Designing a minibinder against the G39P N-terminal domain-containing protein

The target was the replicative helicase inhibitor G39P N-terminal domain-containing protein.

Target sequence: MTDYHQTAALALAKCAAYDPWFPKASQAIVDSWAEQIARYELQPPDVLAGVAKMYAENGSGFRPLPKDLTDAARAVRRDRTERESDAERRAREDRRDADLDRRAELAQLVDSLARSKAIDHE

Starting minibinder: DERAKAIAALLINNGVAREYAKAVLRDAISILEEEGASEEKIEYAKDFLKKVDREWDILIKELNQ

Modelled complex:
Amino acid sequence: MTDYHQTAALALAKCAAYDPWFPKASQAIVDSWAEQIARYELQPPDVLAGVAKMYAENGSGFRPLPKDLTDAARAVRRDRTERESDAERRAREDRRDADLDRRAELAQLVDSLARSKAIDHE
Amino acid sequence: DERAKAIAALLINNGVAREYAKAVLRDAISILEEEGASEEKIEYAKDFLKKVDREWDILIKELNQ
């Protein structure tokens, strides 16, 4: 179960580490950010990477709004999900190839055993 | 200072584990170093982590009264 208030507090702490001029945080801000994070069911790793992403993409004077954070976090999630889907697809293809190799080996073994018992096909 | 105390208080009041919060702040420092941020910006982030950790200790002692 995701604790969106914990995630919001962590995100604000990270912002404050990046920006000496970041406004003094309050519980009201934590609650507001938590509400938006919860709206998209964003997970802590994606939110925290989203903080880094939005500061990397914006220059001095940038002051993040909840939408800036959720947009960045959703982009991080989308990219991770696409990479995992690609990796899962590659893993499935590898398993299929290994299965085909194993089936070919078994077929040769069966044929070899058949010849050994003087059973001949064609 | 006052910002570090506010952040520490919010982290505690929202139930964040101290070592998790420190790991997040260390990661922020590492990212700044990787991106080649100015020495001034990196030192600010390092100092901020130290201040938050110190304020955390003070606040925990106050809550345990």

Every structure described here, and every gain, loss or neutral effect, was computed rather than measured.

The first mutant, L10->F/A28->L, came out as a setback for predicted binding. In the binder's first helix, L10 had rested against target A25, S26, Q27 and V30, and the phenylalanine traded S26 and Q27 for target A9 and L12. In the second helix, L28 added target A17, but nearby V24 and D27 lost their hold on target K14, and L25 left target A13. The extra bulk may have disturbed the fit, though neither change was tested alone. The starting design remained the parent.

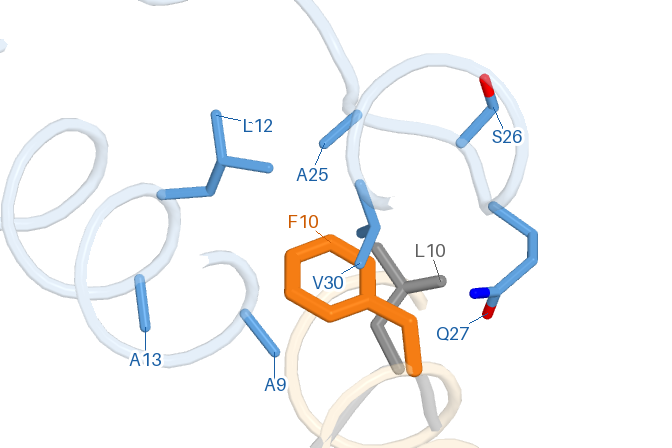
L10->F, with the old side chain in gray, the new one in orange, and target residues including A9, L12, A25 and V30 in blue. Only one of the repeated predictions is pictured each time, with dashes for its possible hydrogen bonds; the text counts only contacts that most of the models share.

With A6->L/I7->A/D27->E, predicted affinity worsened sharply. The mutant could not be placed reliably on the target, leaving only the old contacts to go on. Binder A6 had touched target K24, I7 had covered target A13 and A16, and D27 had formed a salt bridge with target K14. Trimming I7 plausibly left a gap over those small alanines, but the other changes may have contributed.

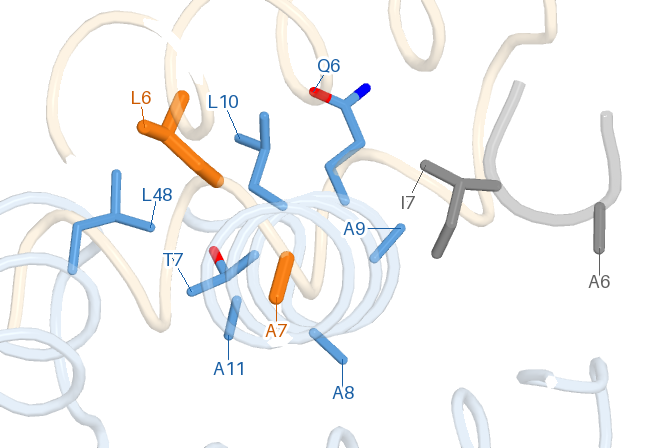
I7->A and A6->L overlaid on the parent's pose, with target Q6 through A11 and L48 drawn.

The predicted effect of D27->S/A28->V on binding was neutral. Serine gave up the salt bridge and only grazed target K14. Valine kept the packing against target K14 and Y18 and added A17, while binder Y44 picked up target D19. Either the salt bridge was worth little or the new packing made up for it. Neither change was carried forward.

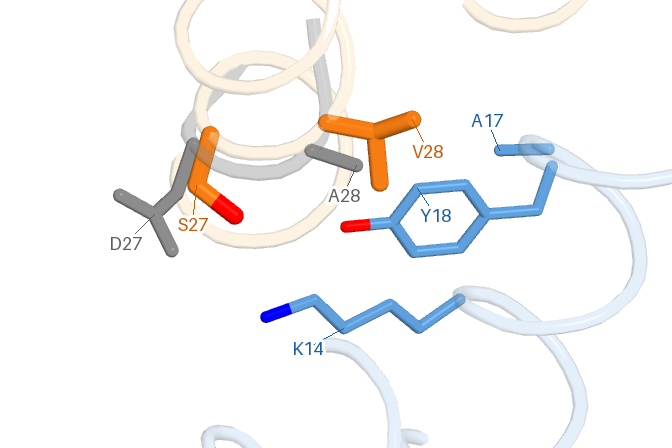
A28->V and D27->S beside target K14, A17 and Y18.

L11->F/A45->H amounted to a large predicted setback. F11 met the same target residues as the leucine had, A9, L10 and A13. In the third helix, H45 pressed against target A17 and Y18, where alanine had only brushed A17. Meanwhile binder V24 and D27 lost target K14, and A28 lost target Y18. This suggested that one or both rings had propped the second helix away from the surface.

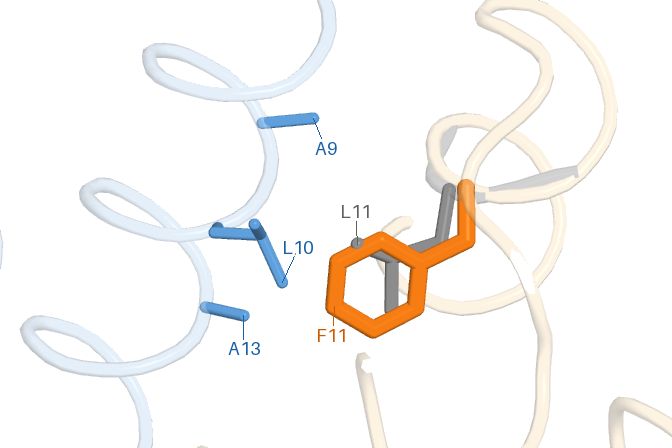
L11->F with target A9, L10 and A13.

For G15->S/I31->N/L32->T, modelled affinity fell steeply, and no dependable binding mode emerged. In the parent, G15 in the loop after the first helix had hydrogen-bonded through its backbone to target Q6. On the second helix, L32 had packed against target Y18, with I31 at the fringe of the interface. Serine may have strained a turn suited to glycine, or the polar replacements may have served the tyrosine ring poorly.

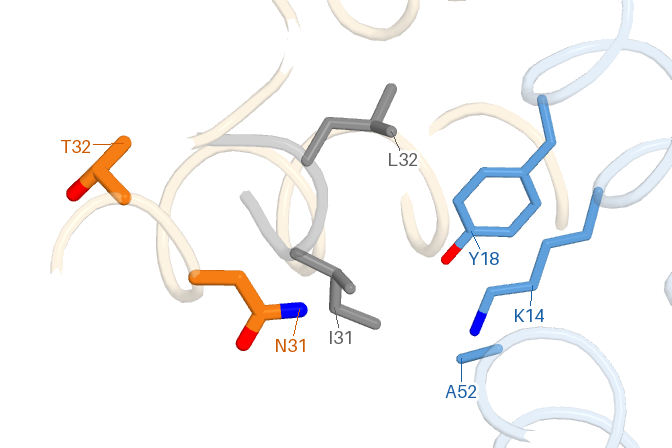
I31->N and L32->T superimposed on the parent's pose, near target K14, Y18 and A52.

The computed effect of L11->R/Y20->H was strongly detrimental, with no trustworthy complex to inspect. Binder L11 and Y20 had both leaned on target L10, and L11 had also covered target A9 and A13. Those side chains offer nothing to neutralize an arginine, so burying a charge there was a likely cost, perhaps compounded by the smaller, more polar ring at position 20.

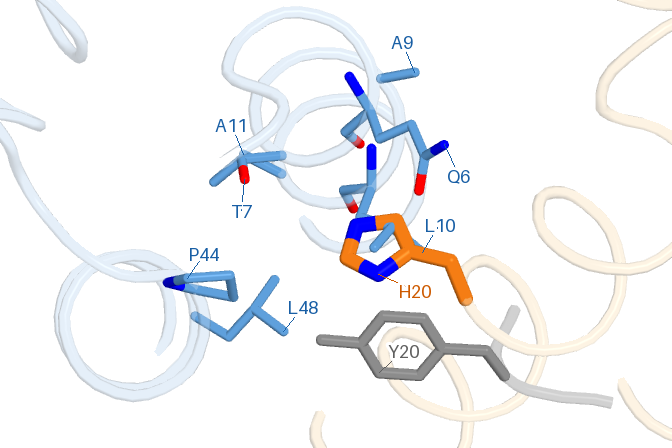
Y20->H laid onto the parent's pose, with target residues including Q6, L10, P44 and L48.

The prediction for I31->P/L32->P was a setback. Neither proline kept a lasting contact with the target, so the packing of L32 against target Y18 disappeared, along with the light contacts of I31. The distant salt bridge from binder E2 to target K24 also went. Proline lacks the amide hydrogen that a helix needs, and a pair of them probably distorted this part of the second helix.

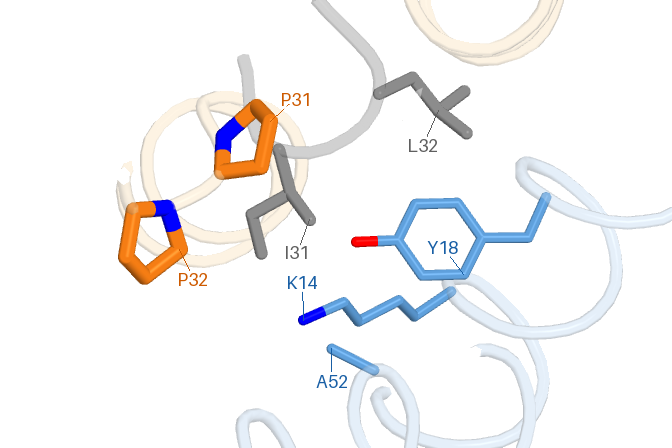
I31->P and L32->P with target K14, Y18 and A52.

After L25->I/K41->D, predicted affinity was about the same. Binder L25 had packed against target A13, whereas isoleucine merely skimmed target A17. Position 41 lost a glancing contact with target Y18, and binder Y44 gained target D19. The salt bridge between binder E2 and target K24 vanished again, here at no net cost, so it seemed dispensable. The parent was retained.

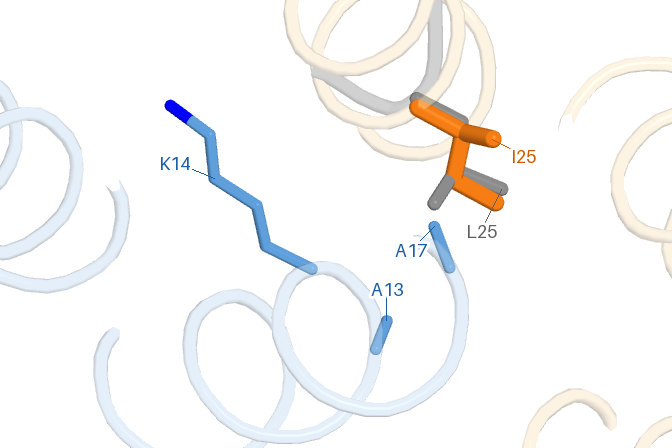
L25->I beside target A13, K14 and A17.

The effect of L10->Y/E35->R/F48->L on modelled binding was severely detrimental, and the mutant's placement was uncertain. Binder E35 had scarcely reached target A56, but L10 had been well seated against target A25 to Q27 and V30, and F48 had covered target A16 and A17. The hydrophobic positions were therefore the likelier causes. As with the earlier phenylalanine, a ring at position 10 may have fitted less well than leucine.

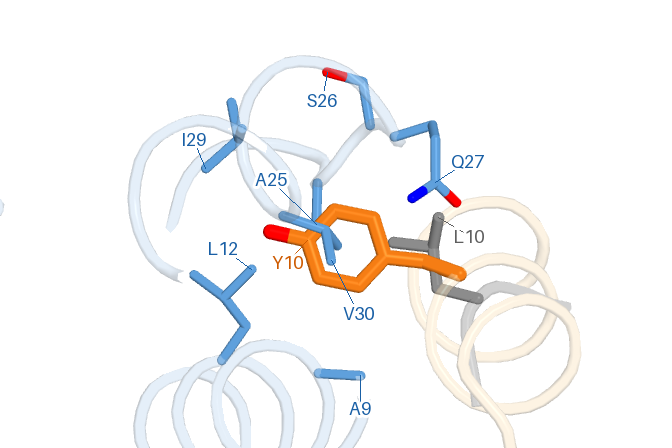
L10->Y overlaid on the parent's pose, among target residues including A25, S26, Q27 and V30.

G15->T/V16->I/L25->F was a major predicted setback and gave no convincing complex. In the parent's loop, G15 had hydrogen-bonded to target Q6 and V16 had nestled against target Q6 and L10, while L25 in the second helix lay on target A13. All the replacements were larger, so crowding was plausible. Beta-branched threonine is also poorly suited to the backbone angles that glycine often adopts in a turn.

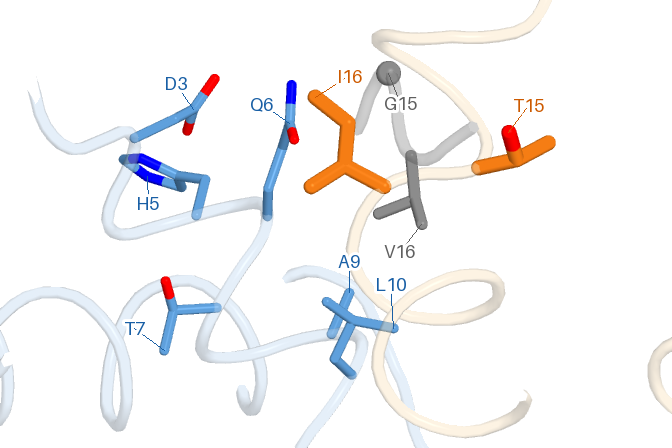
V16->I and G15->T laid onto the parent's pose, with target residues including H5, Q6 and L10.

With L11->A/A28->R, expected affinity dropped a long way. Alanine gave up the leucine's packing across target A9, L10 and A13, retaining only a faint touch on A9. R28 kept target Y18 but no longer packed against K14, binder D27 lost its salt bridge, and V24 left target L10. A hollow at position 11 and a positive charge beside the target's lysine were both reasonable explanations.

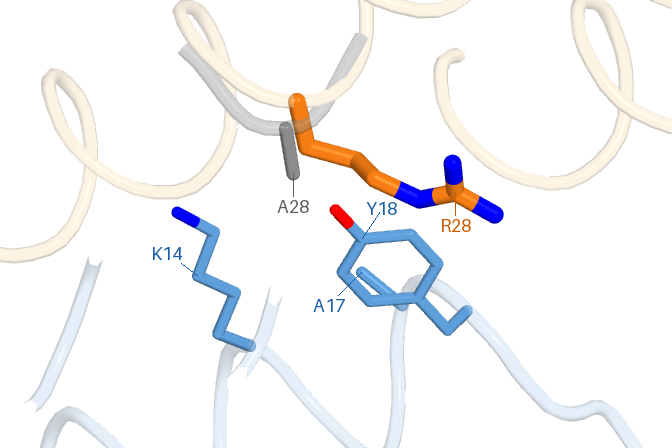
A28->R with target K14, A17 and Y18.

The predicted effect of E34->R/Y44->H was favorable, and this mutant became the parent. The contacts did not explain why. Binder position 34 had no persistent contact with the target before or after. H44 did what the tyrosine had done, hydrogen-bonding to the backbone of target A16 and packing against target A17 and P20. Elsewhere, binder I7 even lost its contact with target A16, and neither change could be credited separately.

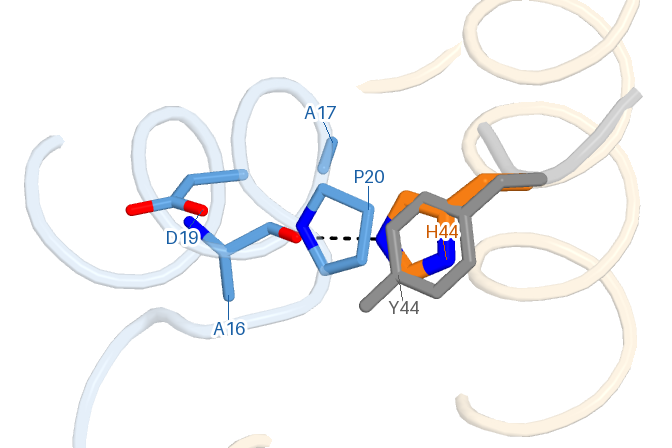
Y44->H beside target A16, A17, D19 and P20.

R3->Q/A6->I/K51->D came out as a predicted improvement. In the parent, R3 had hydrogen-bonded to the backbone of target P20 and F22 and lain against W21. Glutamine instead bonded to the backbone of target F22, P23 and A25. Its amide can both donate and accept hydrogen bonds, which may suit an exposed loop. I6 kept target K24 and extended the packing to A25, while position 51 stayed off the interface. The first helix thus seemed the likely source of the gain, although no change was isolated. All three were carried into the new parent.

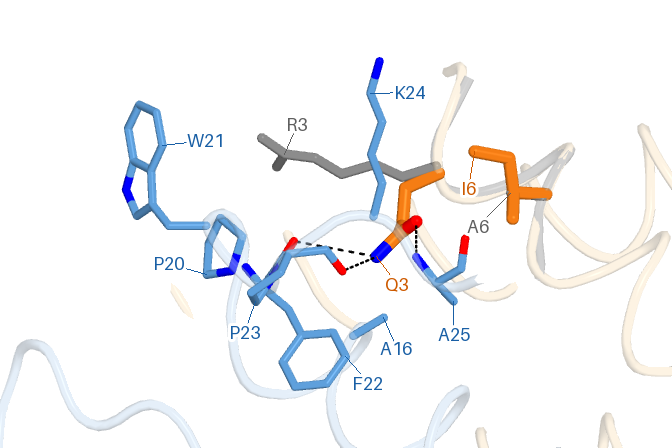
R3->Q and A6->I with target A16 and the stretch from P20 to A25.

For L10->S/I31->V/F48->S, computed affinity worsened. S10 only grazed target A9 and V30 in place of the leucine's broad packing, S48 kept target A17 but lost A16, and position 31 remained marginal. Binder Q3 and I6 also let go of target A25, and I7 of target L12. Small polar side chains apparently could not replace the hydrophobic surface that had been removed.

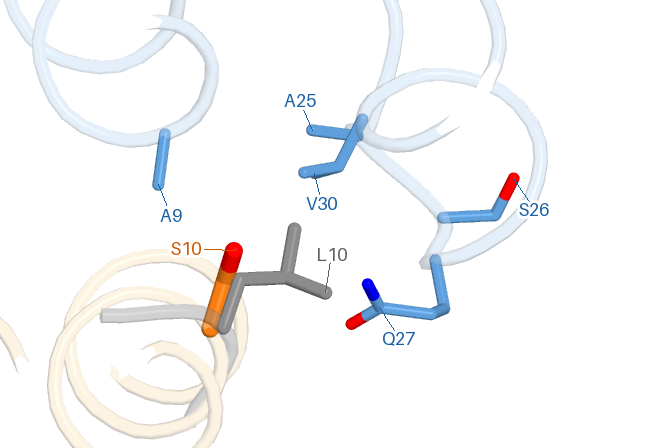
L10->S with target A9, A25, S26, Q27 and V30.

The effect of L10->R/L25->Q on predicted binding was very detrimental, and no reliable bound arrangement was found. The parent's leucines had covered largely nonpolar spots, L10 around target A25 and V30, and L25 at target A13. Arginine and glutamine would have had to shed water to sit there, probably with little in return.

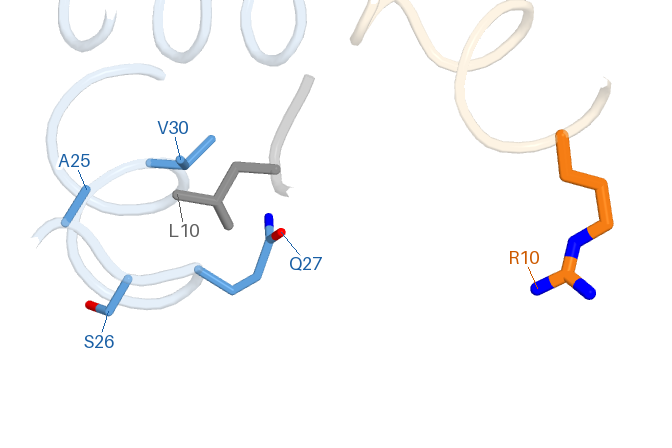
L10->R superimposed on the parent's pose, beside target A25, S26, Q27 and V30.

L25->F/D27->N/H44->Q amounted to a large predicted setback, and the binder shifted on the target. F25 reached target A17 as well as A13, and N27 replaced the salt bridge to target K14 with a hydrogen bond. Q44 lost the bond to target A16 and the packing on A17, and hardly reached P20. Binder Q3 also lost target A25, and I7 lost target L12. Since serine at 27 had been tolerated alongside A28->V, the added bulk at 25 or the missing ring at 44 looked more suspect.

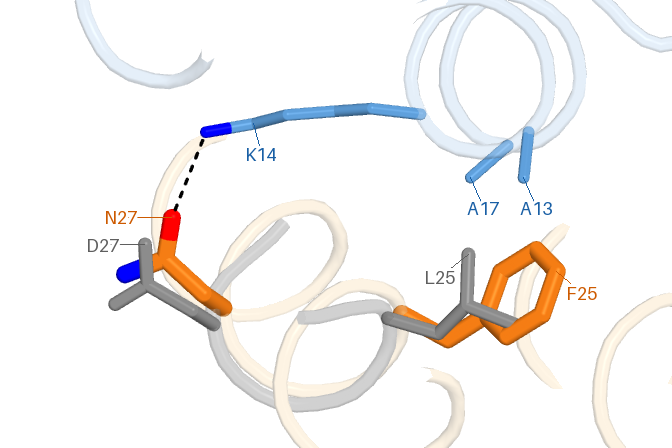
L25->F and D27->N with target A13, K14 and A17.

With V16->I/D27->W, predicted affinity worsened greatly, and the complex was too uncertain to read. Binder V16 had fitted against target Q6 and L10, and D27 had paired with target K14. Losing that pairing had been tolerable before, which pointed to the size of tryptophan or to crowding in the loop. Both mutants containing V16->I fared badly, but it was never tried alone.

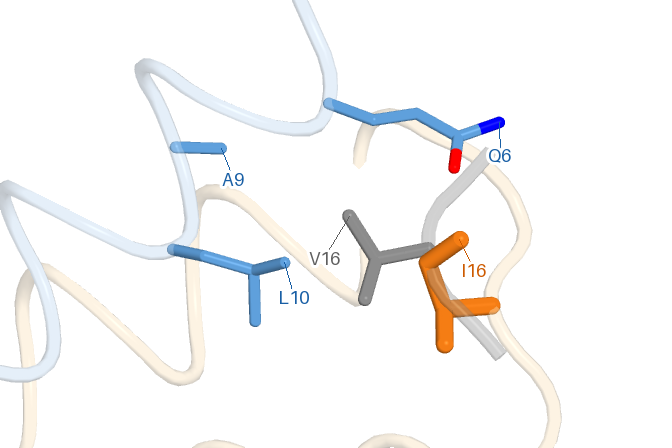
V16->I overlaid on the parent's pose, with target Q6, A9 and L10.

The best design overall was therefore R3->Q/A6->I/E34->R/Y44->H/K51->D. It was predicted to bind better than the starting design, and its interface was modelled with confidence.

Final minibinder: DEQAKIIAALLINNGVAREYAKAVLRDAISILEREGASEEKIEHAKDFLKDVDREWDILIKELNQ

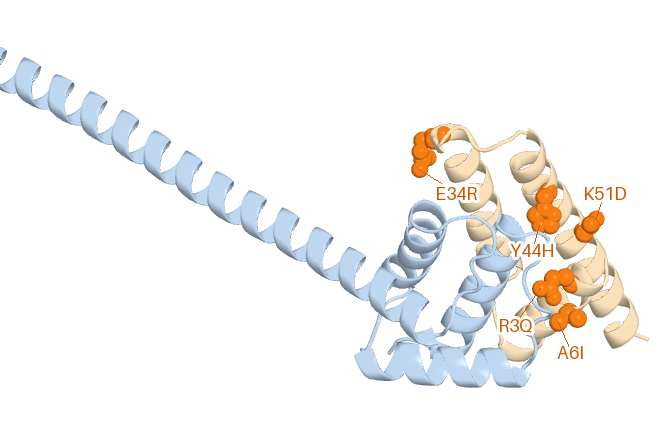
The whole final complex, with the target in pale blue, the binder in pale orange and the side chains that differ from the start as orange spheres.

The predictions favored a binder that covered the target's alanine-rich helical face with moderately sized hydrophobic side chains. In the first helix, that meant I7 against target L12 and A13, L10 against target A25 to Q27 and V30, and L11 against target A9, L10 and A13. Every mutant that made binder position 10 or 11 aromatic, small or charged fared worse, although each carried other changes too. Near the binder's N terminus, the favored design offered the target loop a neutral hydrogen-bonding side chain, Q3, and an aliphatic one, I6. Further along, it kept N14 and the G15 backbone bonded to target Q27 and Q6 respectively, with V16, Y20 and V24 gathered around target L10.

On the remaining helices, the predictions favored leucine or isoleucine at binder position 25, alanine or valine at 28, and leucine at 32 against target Y18. They also favored a ring at 44 able to bond to the backbone of target A16, histidine in the best design, with F48 over target A16 and A17. The salt bridges to target K14 and K24 appeared less important than this packing. The changes to avoid, as far as these combined mutants could show, were enlarging binder G15 or V16, putting proline into the second helix, making the hydrophobic contacts polar, and crowding bulky side chains around target K14, A17 and Y18.